# Side-chain swaps in a minibinder against a bacterial Hsp90 activator homologue

The starting design is a helical, 80-residue minibinder aimed at the Activator of Hsp90 ATPase homologue 1/2-like C-terminal domain-containing protein of a Gemmatimonadota bacterium. Every structure and binding outcome here is computed, not measured.

Target: MDEDVMDEKVISIEIGVPRHKVWDEITKTGRIQRAIYNSVLETNLVPGAKLRYYSPNHKRVFIVGEVVEVEAPARFAHTYRMTQWPDDEPTLVTWELEEISSGCRVTITHSGWTEAHKTKDRVTTGWTEILGLLKSELETGTIPFKWKVIYALMGAFMFALPKTTKKEEVDRLGW

Starting binder: DDLDNLDDFFDFIDALSDVLDNNPAFNDGDGDDMADHFDELLELGKKYAKKNGNDDLFDKGEEAAIKALSKVVEEELDDD

The two are predicted to dock like this:
């Protein structure tokens, strides 16, 4: 019976590059990932390690979690909590990369949602945009001009983010 | 427009996306047409900052936004 997978969202896209290029992009650390809201991933990329997505200047932490599984170049799973909603329980993000004749099929499964989460629709709708930006970045070396503009304004007004996103606050909570 | 719903950062992003989607100049990279709409984008940023915090930082945000937007436009137009 396949009824046990009820609180998850699954989103897929096909990207016309080799799988290892997708893997390198989604696991790169210390550098901006334009596909994921201009964030910077910091983690040791081993099961049990902490994981954070920072703002480019490292003064804000958007996402905290723990690495659950790493099977390079095919599978990367980590827990997920947005720091602007610190009361939400952690959820699970699973990246799966499948080599296909035309490139790579990328699947995100975001699971562990409950009725207490108020953010499921907003977060899961965002994955479609993220995957589209990832496709653009890898296939063309750039992202749509619209998103370059959005990112410029996000950076300029980052001071207006909730205090719960400040690195000092995230550190204080042990996240 | 109804900006009373700028409760979080994703609401801000959605509002920016809507302005940009309604202005094809941002898809074509025409710098003169884009500048005509910078005031609308900046006004969204000011409303977001006002709703979520410290009005004292409006001038700093506006200066940073103008600088960042000008750089994005310049890089797009100079690309061969």
């Amino acid at each position: 019976m396949d009824e046990d997978v009820m609180d998850e969202k699954v989103i897929s896209i096909e990207i016309g590059v080799p799988r290892h290029k997708v893997w390198d992009e989604i696991t790169k650390t210390g550098r901006i990932q334009r596909a994921i809201y201009n964030s910077v991933l910091e983690t040791n990329l081993v099961p049990g390690a902490k994981l954070r997505y920072y703002s480019p200047n490292h003064k804000r932490v958007f996402i905290v979690g723990e690495v659950v599984e790493v099977e390079a170049p095919a599978r990367f799973a980590h827990t997920y909590r947005m720091t602007q909603w610190p009361d939400d329980e952690p959820t699970l993000v699973t990246w799966e990369l499948e080599e296909i004749s035309s490139g790579c099929r990328v699947t995100i499964t975001h699971s562990g949602w409950t009725e207490a989460h108020k953010t499921k629709d907003r977060v899961t709708t965002g994955w479609t945009e993220i995957l589209g930006l990832l496709k653009s970045e890898l296939e063309t070396g750039t992202i749509p001009f619209k998103w370059k503009v959005i990112y410029a304004l996000m950076g300029a007004f980052m001071f207006a983010l909730p205090k719960t996103t400040k690195k000092e606050e995230v550190d204080r909570l042990g996240w | 427009d109804d900006l009373d719903n700028l409760d979080d950062f994703f609401d801000f992003i959605d509002a920016l996306s809507d302005v940009l989607d309604n202005n094809p100049a941002f898809n074509d990279g025409d710098g003169d047409d884009m500048a005509d709409h910078f005031d609308e984008l900046l006004e969204l940023g000011k409303k977001y900052a006002k709703k979520n915090g410290n009005d004292d930082l409006f001038d700093k945000g506006e200066e940073a936004a103008i600088k960042a937007l000008s750089k994005v436009v310049e890089e797009e137009l100079d690309d061969d």

The binder sits against a helical, largely hydrophobic stretch of the target, from F145 to A160. Its helix 1 also reaches target Y37, M82 and W85 and forms salt bridges with R122 and K146, while helices 3 and 4 cover more of the hydrophobic stretch. Swaps are always in the binder, and the residues they contact are the target's.

## 1. A49T and S70K

A49, in helix 3, rests against F159, and S70, in helix 4, has no lasting contact with the target. Per the model, this pair probably enhances recognition of the target, so it becomes the running best.

T49 stays on F159, K70 makes no steady contact, and binder A65 now reaches F157. Threonine may fill the space beside F159 better, though an indirect effect of lysine is also possible.

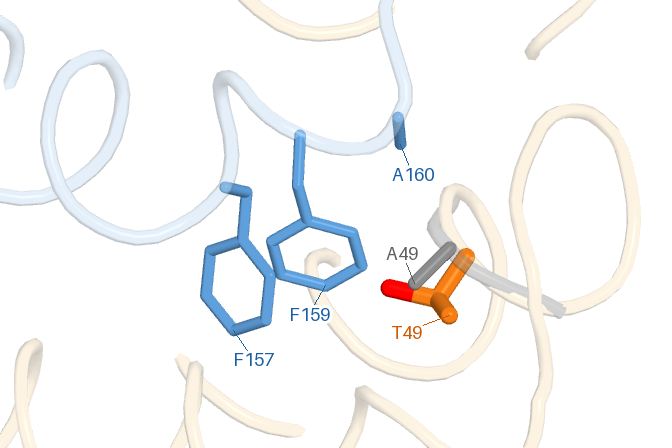
A49T near target F157, F159 and A160, with the old side chain gray, the new one orange and target residues blue. The close-ups each come from a single predicted structure, whose polar contacts are dashed; a bond that most other predictions lack is treated as absent in the text.

## 2. F58L and L69I

Both positions are in helix 4, where F58 meets F157 and L69 meets V149 and L153. Carrying these swaps, the binder is predicted to attach less firmly, and neither is kept.

I69 retains leucine's partners, but L58 loses F157, and binder F12 comes away from L153. Losing the ring at 58 is a plausible cause, although isoleucine's different branching could contribute.

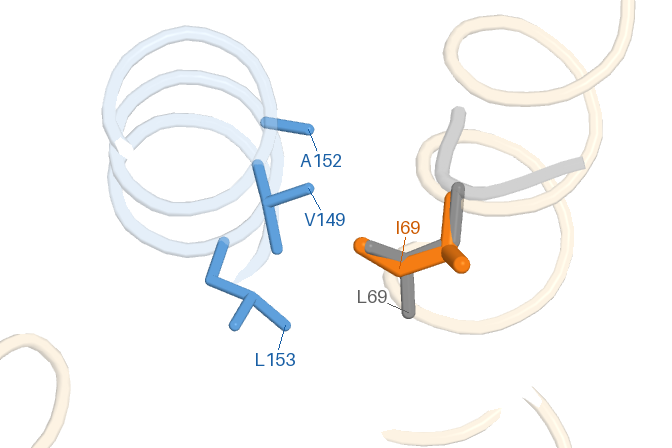
L69I beside target V149, A152 and L153.

## 3. F9M, F10D and E76Y

In helix 1, F9 touches M154 and L161, and F10 nestles among Y37, M82, W85 and R122. In helix 4, E76 touches F145 and forms a salt bridge with K148. The prediction for the trio: a better binder, and the new running best.

M9 keeps the same partners, D10 holds only R122, and Y76 stays on F145 without the salt bridge. Binder N54 gains F159, while A65 loses F157. Flexible methionine or a ring beside F145 might help, but the contacts do not readily explain the gain.

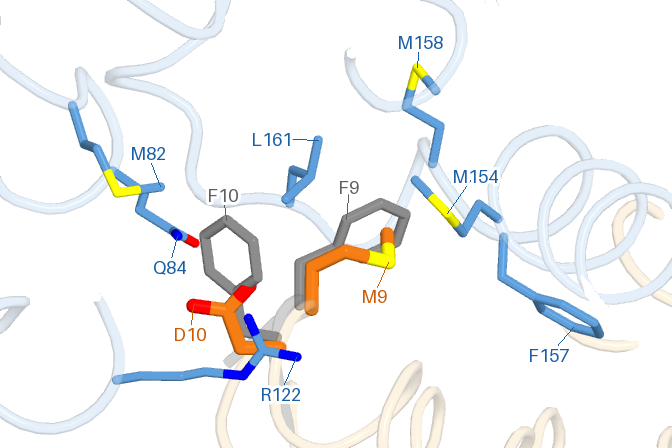
F9M and F10D with target M82, Q84, R122, M154, F157 and L161.

## 4. D10F and A68S

D10 touches only R122, and A68, in helix 4, faces A152. The binder bearing these swaps is expected to engage the target about as tightly as the running best does, so they are set aside.

F10 regains Y37, M82 and W85, and S68 stays on A152. The salt bridge from binder D14 to R122 gives way to bridges from D8 and D11. Binder M9 adds a backbone hydrogen bond to Q84, and Y48 loses F157. These changes may cancel out, or the ring at 10 may simply matter less than its contacts suggest.

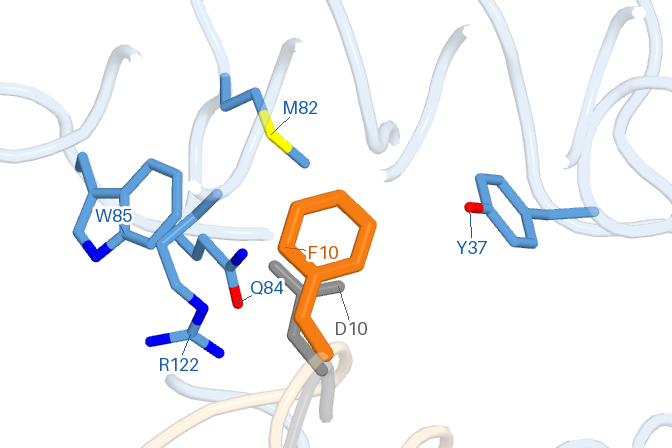
D10F among target Y37, M82, Q84, W85 and R122.

## 5. L16F and L41D

L16, in helix 1, lies against I150 and L153, and L41, in helix 3, also touches L153. Per the model, this pair probably impairs recognition severely, and it is dropped.

The variant cannot be placed reliably on the target, so there are no new contacts to read. Aspartate likely puts a charge in a greasy spot, and phenylalanine may crowd the same patch. Either could be enough.

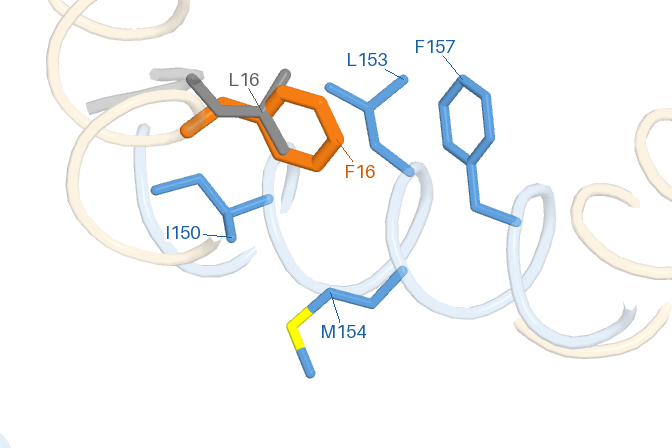
L16F near target I150, L153, M154 and F157.

## 6. G45F and L69E

G45, in helix 3, only grazes F157, while L69 covers V149 and L153. Carrying these swaps, the binder is predicted to attach far less firmly, so the running best stands.

No dependable binding geometry emerges. Burying glutamate against aliphatic side chains would cost it its surrounding water, and a glycine site may have no room for a ring.

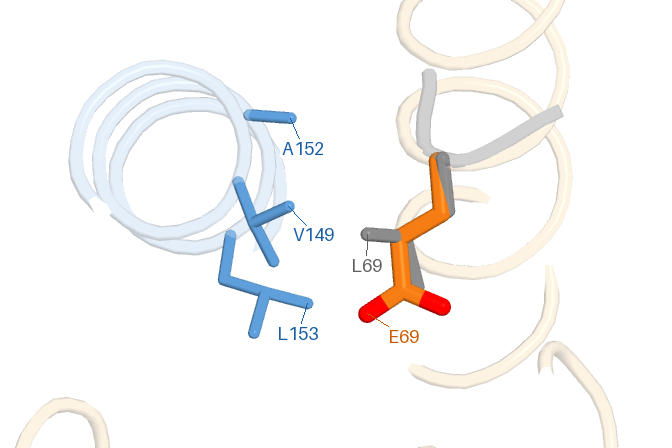
L69E beside target V149, A152 and L153.

## 7. I13Y and T49N

I13, in helix 1, fits against W147, I150 and M154, and T49 touches F159. The modelled result: a much worse binder, with neither swap carried forward.

The binder's position is again uncertain. Tyrosine may be too long for the hollow that isoleucine fills, and asparagine offers F159 a more polar neighbor. Their effects cannot be separated.

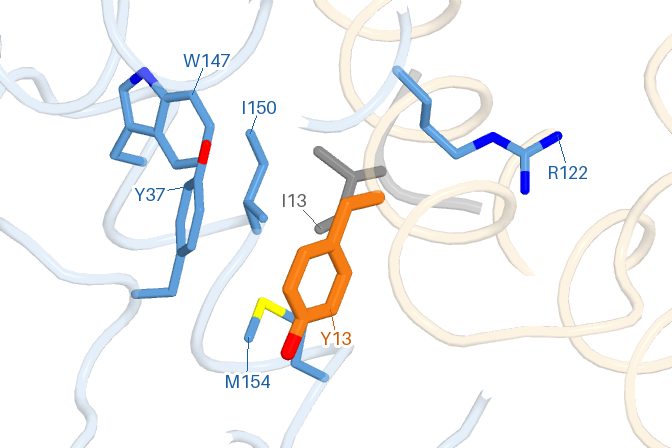
I13Y with target Y37, R122, W147, I150 and M154.

## 8. L20Y and L57S

L20, in helix 1, contacts K146, V149 and I150, and L57, in helix 4, contacts F159. The binder bearing this pair is expected to engage the target far less tightly than the running best does, and it is discarded.

With no trustworthy complex to inspect, the cause is an inference. Tyrosine could overfill the space at 20, while short serine could leave F159 uncovered.

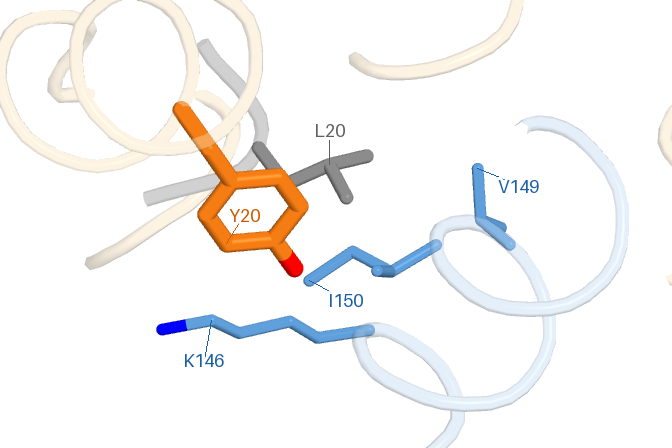
L20Y near target K146, V149 and I150.

## 9. F26V, Y48M, L57E and E62H

F26, in helix 2, brushes F145, and Y48, in helix 3, lies against F157 and A160. L57 touches F159, and E62, in helix 4, skims F157. Per the model, these swaps probably impair recognition greatly, and all are left behind.

V26 now brushes K146, M48 exchanges F157 for L161, E57 stays on F159, and H62 still skims F157. New contacts elsewhere, including a hydrogen bond from binder N52 to the A160 backbone, do not compensate. The loss of aromatic rings may be responsible, as may an extra acid in an already acidic binder.

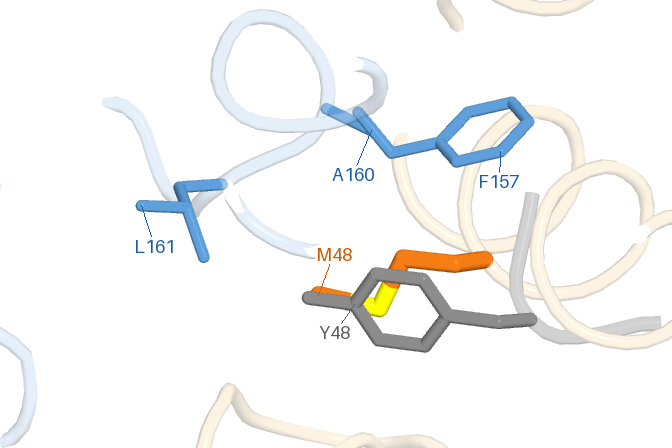
Y48M beside target F157, A160 and L161.

## 10. F12V, L16M and L57I

F12, in helix 1, spans L153 and F157. L16 meets I150 and L153, and L57 meets F159. Carrying these swaps, the binder is predicted to attach much less firmly, so the running best is unchanged.

No convincing bound arrangement is found, even though every replacement is hydrophobic. Shape therefore seems to matter. Shrinking F12 to valine could leave a cavity, but the other swaps remain suspects.

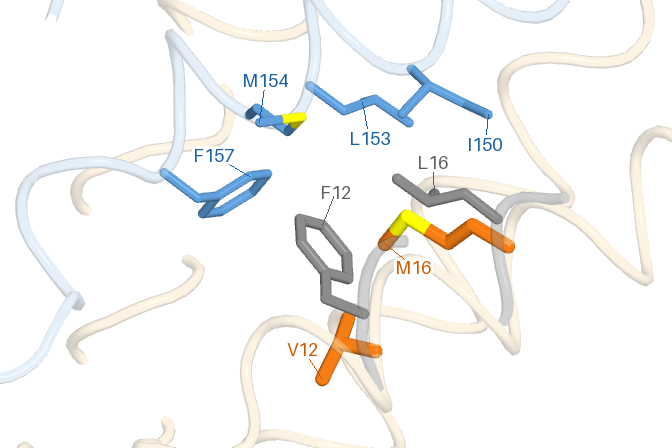
F12V and L16M with target I150, L153, M154 and F157.

## 11. S17M, N54A, D59E and Y76E

S17, in helix 1, hydrogen-bonds to K146. In helix 4, N54 touches F159, D59 has no regular partner, and Y76 rests on F145. The prediction for this set: essentially no change in binding, and it is not adopted.

M17 trades the hydrogen bond for packing against K146, W147 and I150. A54 touches F159 and A160, E59 stays free, and E76 restores the K148 salt bridge. Binder T49 and A65 also reach F157. The added contacts may merely offset what is given up.

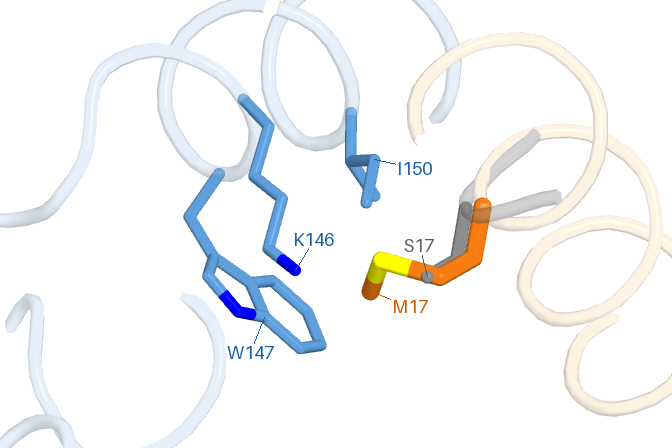
S17M near target K146, W147 and I150.

## 12. L41M and V73I

L41 sits against L153, and V73, in helix 4, makes only glancing contact with F145. The binder bearing these swaps is expected to engage the target less tightly than the running best does, and neither is retained.

M41 reaches V149 as well as L153, and I73 remains marginal. The contacts do not account for the loss, though methionine's flexibility might make it a poorer fit here than leucine.

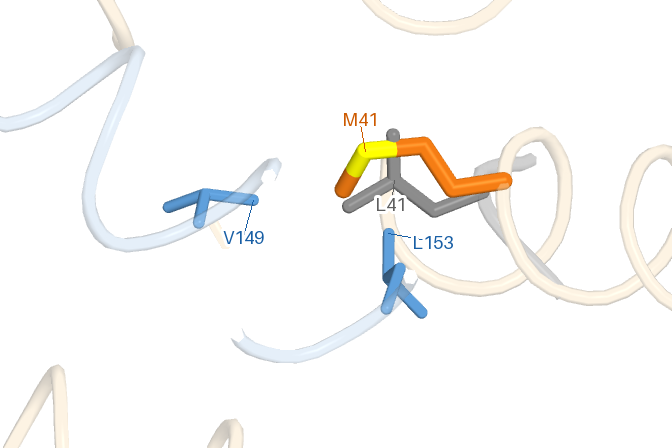
L41M beside target V149 and L153.

## 13. D10F, N54F, F58Y and A68S

D10 touches R122, N54 touches F159, F58 meets F157, and A68 faces A152. Per the model, this combination probably enhances recognition, and it takes over as the running best.

F10 recovers Y37, M82 and W85, F54 covers F159 and A160, and Y58 and S68 keep their partners. Binder T49 gains F157, while D8 loses W85. Since D10F with A68S made no clear difference in variant 4, the gain probably involves N54F, F58Y or both. Alanine at 54 reached the same residues in variant 11, so any benefit of phenylalanine may come from its broader surface.

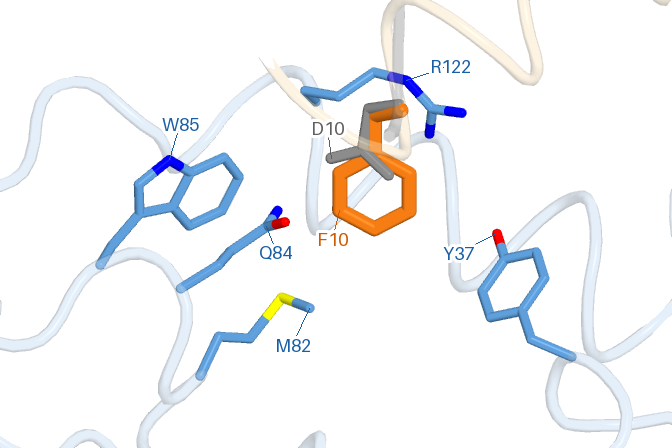
D10F set against target Y37, M82, Q84, W85 and R122.

## 14. L16I and A64I

L16 lies against I150 and L153, and A64, in helix 4, faces A156. Carrying this pair, the binder is predicted to attach with about equal firmness, so the running best stays.

Both isoleucines keep the old partners. Binder D8 regains W85, and L20 loses I150. Position 16 apparently accepts a leucine isomer, and 64 seems to have room for more bulk without profiting from it.

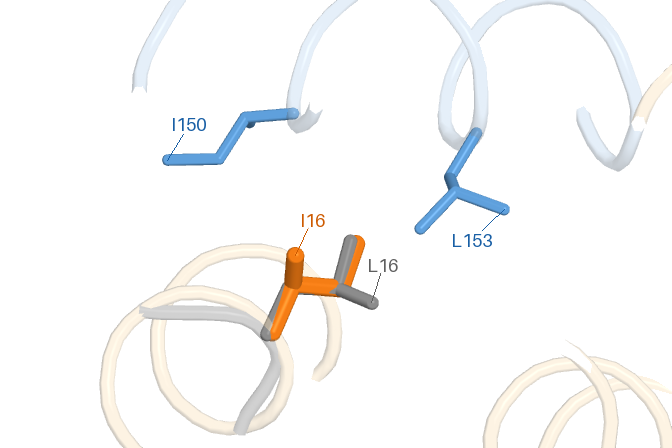
L16I beside target I150 and L153.

## 15. L16I and L57K

The running best still has L16 on I150 and L153, and L57 on F159. The modelled result for these swaps: no real change in binding, and they are not kept.

I16 and K57 hold the same partners, with the same shifts at binder D8 and L20 as in variant 14. Lysine's long carbon chain can plausibly lie along F159 with its charge in water. Serine, glutamate and isoleucine at 57 all appeared in much poorer variants, but always alongside other suspect swaps.

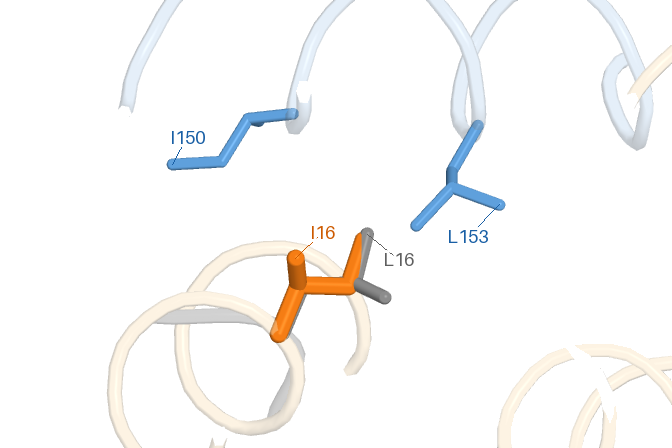
L16I with target I150 and L153.

## The overall best design

Variant 13 is the best overall, with a confidently modelled interface and far better predicted binding than the start. It carries F9M, A49T, N54F, F58Y, A68S, S70K and E76Y, with position 10 back at phenylalanine.

Final binder: DDLDNLDDMFDFIDALSDVLDNNPAFNDGDGDDMADHFDELLELGKKYTKKNGFDDLYDKGEEAAIKSLKKVVEEYLDDD

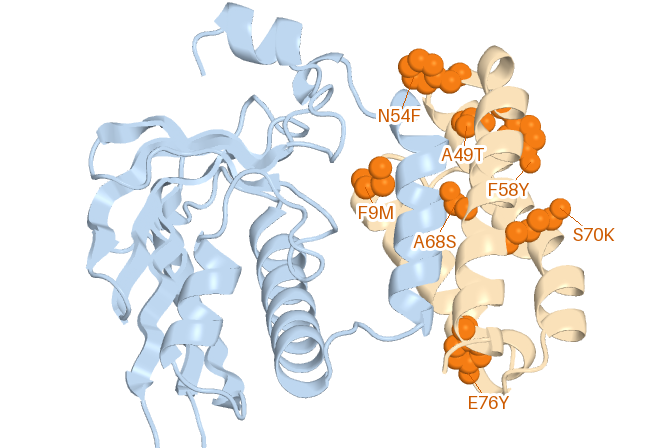
The final complex, with the target pale blue, the binder pale orange and side chains that differ from the start as orange spheres.

## What this target wants

The predictions favor close hydrophobic cover of target V149, I150, L153 and M154. In the binder, that means a ring at 12, isoleucine at 13, leucine or isoleucine at 16, and leucines at 20, 41 and 69. Around target F157, F159 and A160, they favor aromatics at binder 48, 54 and 58, with threonine at 49 and leucine or lysine at 57.

The edges look more forgiving. Binder 10 appears to accept phenylalanine or aspartate, and 76 tyrosine or glutamate. Binder D14 and D21 pair with target R122 and K146, though neither was varied.

The changes to avoid, judged from combined swaps, are acids facing target L153, large rings at binder 13, 16, 20 or 45, and smaller replacements for the rings at 12, 48 and 58. Extra contacts alone do not reliably improve predicted binding.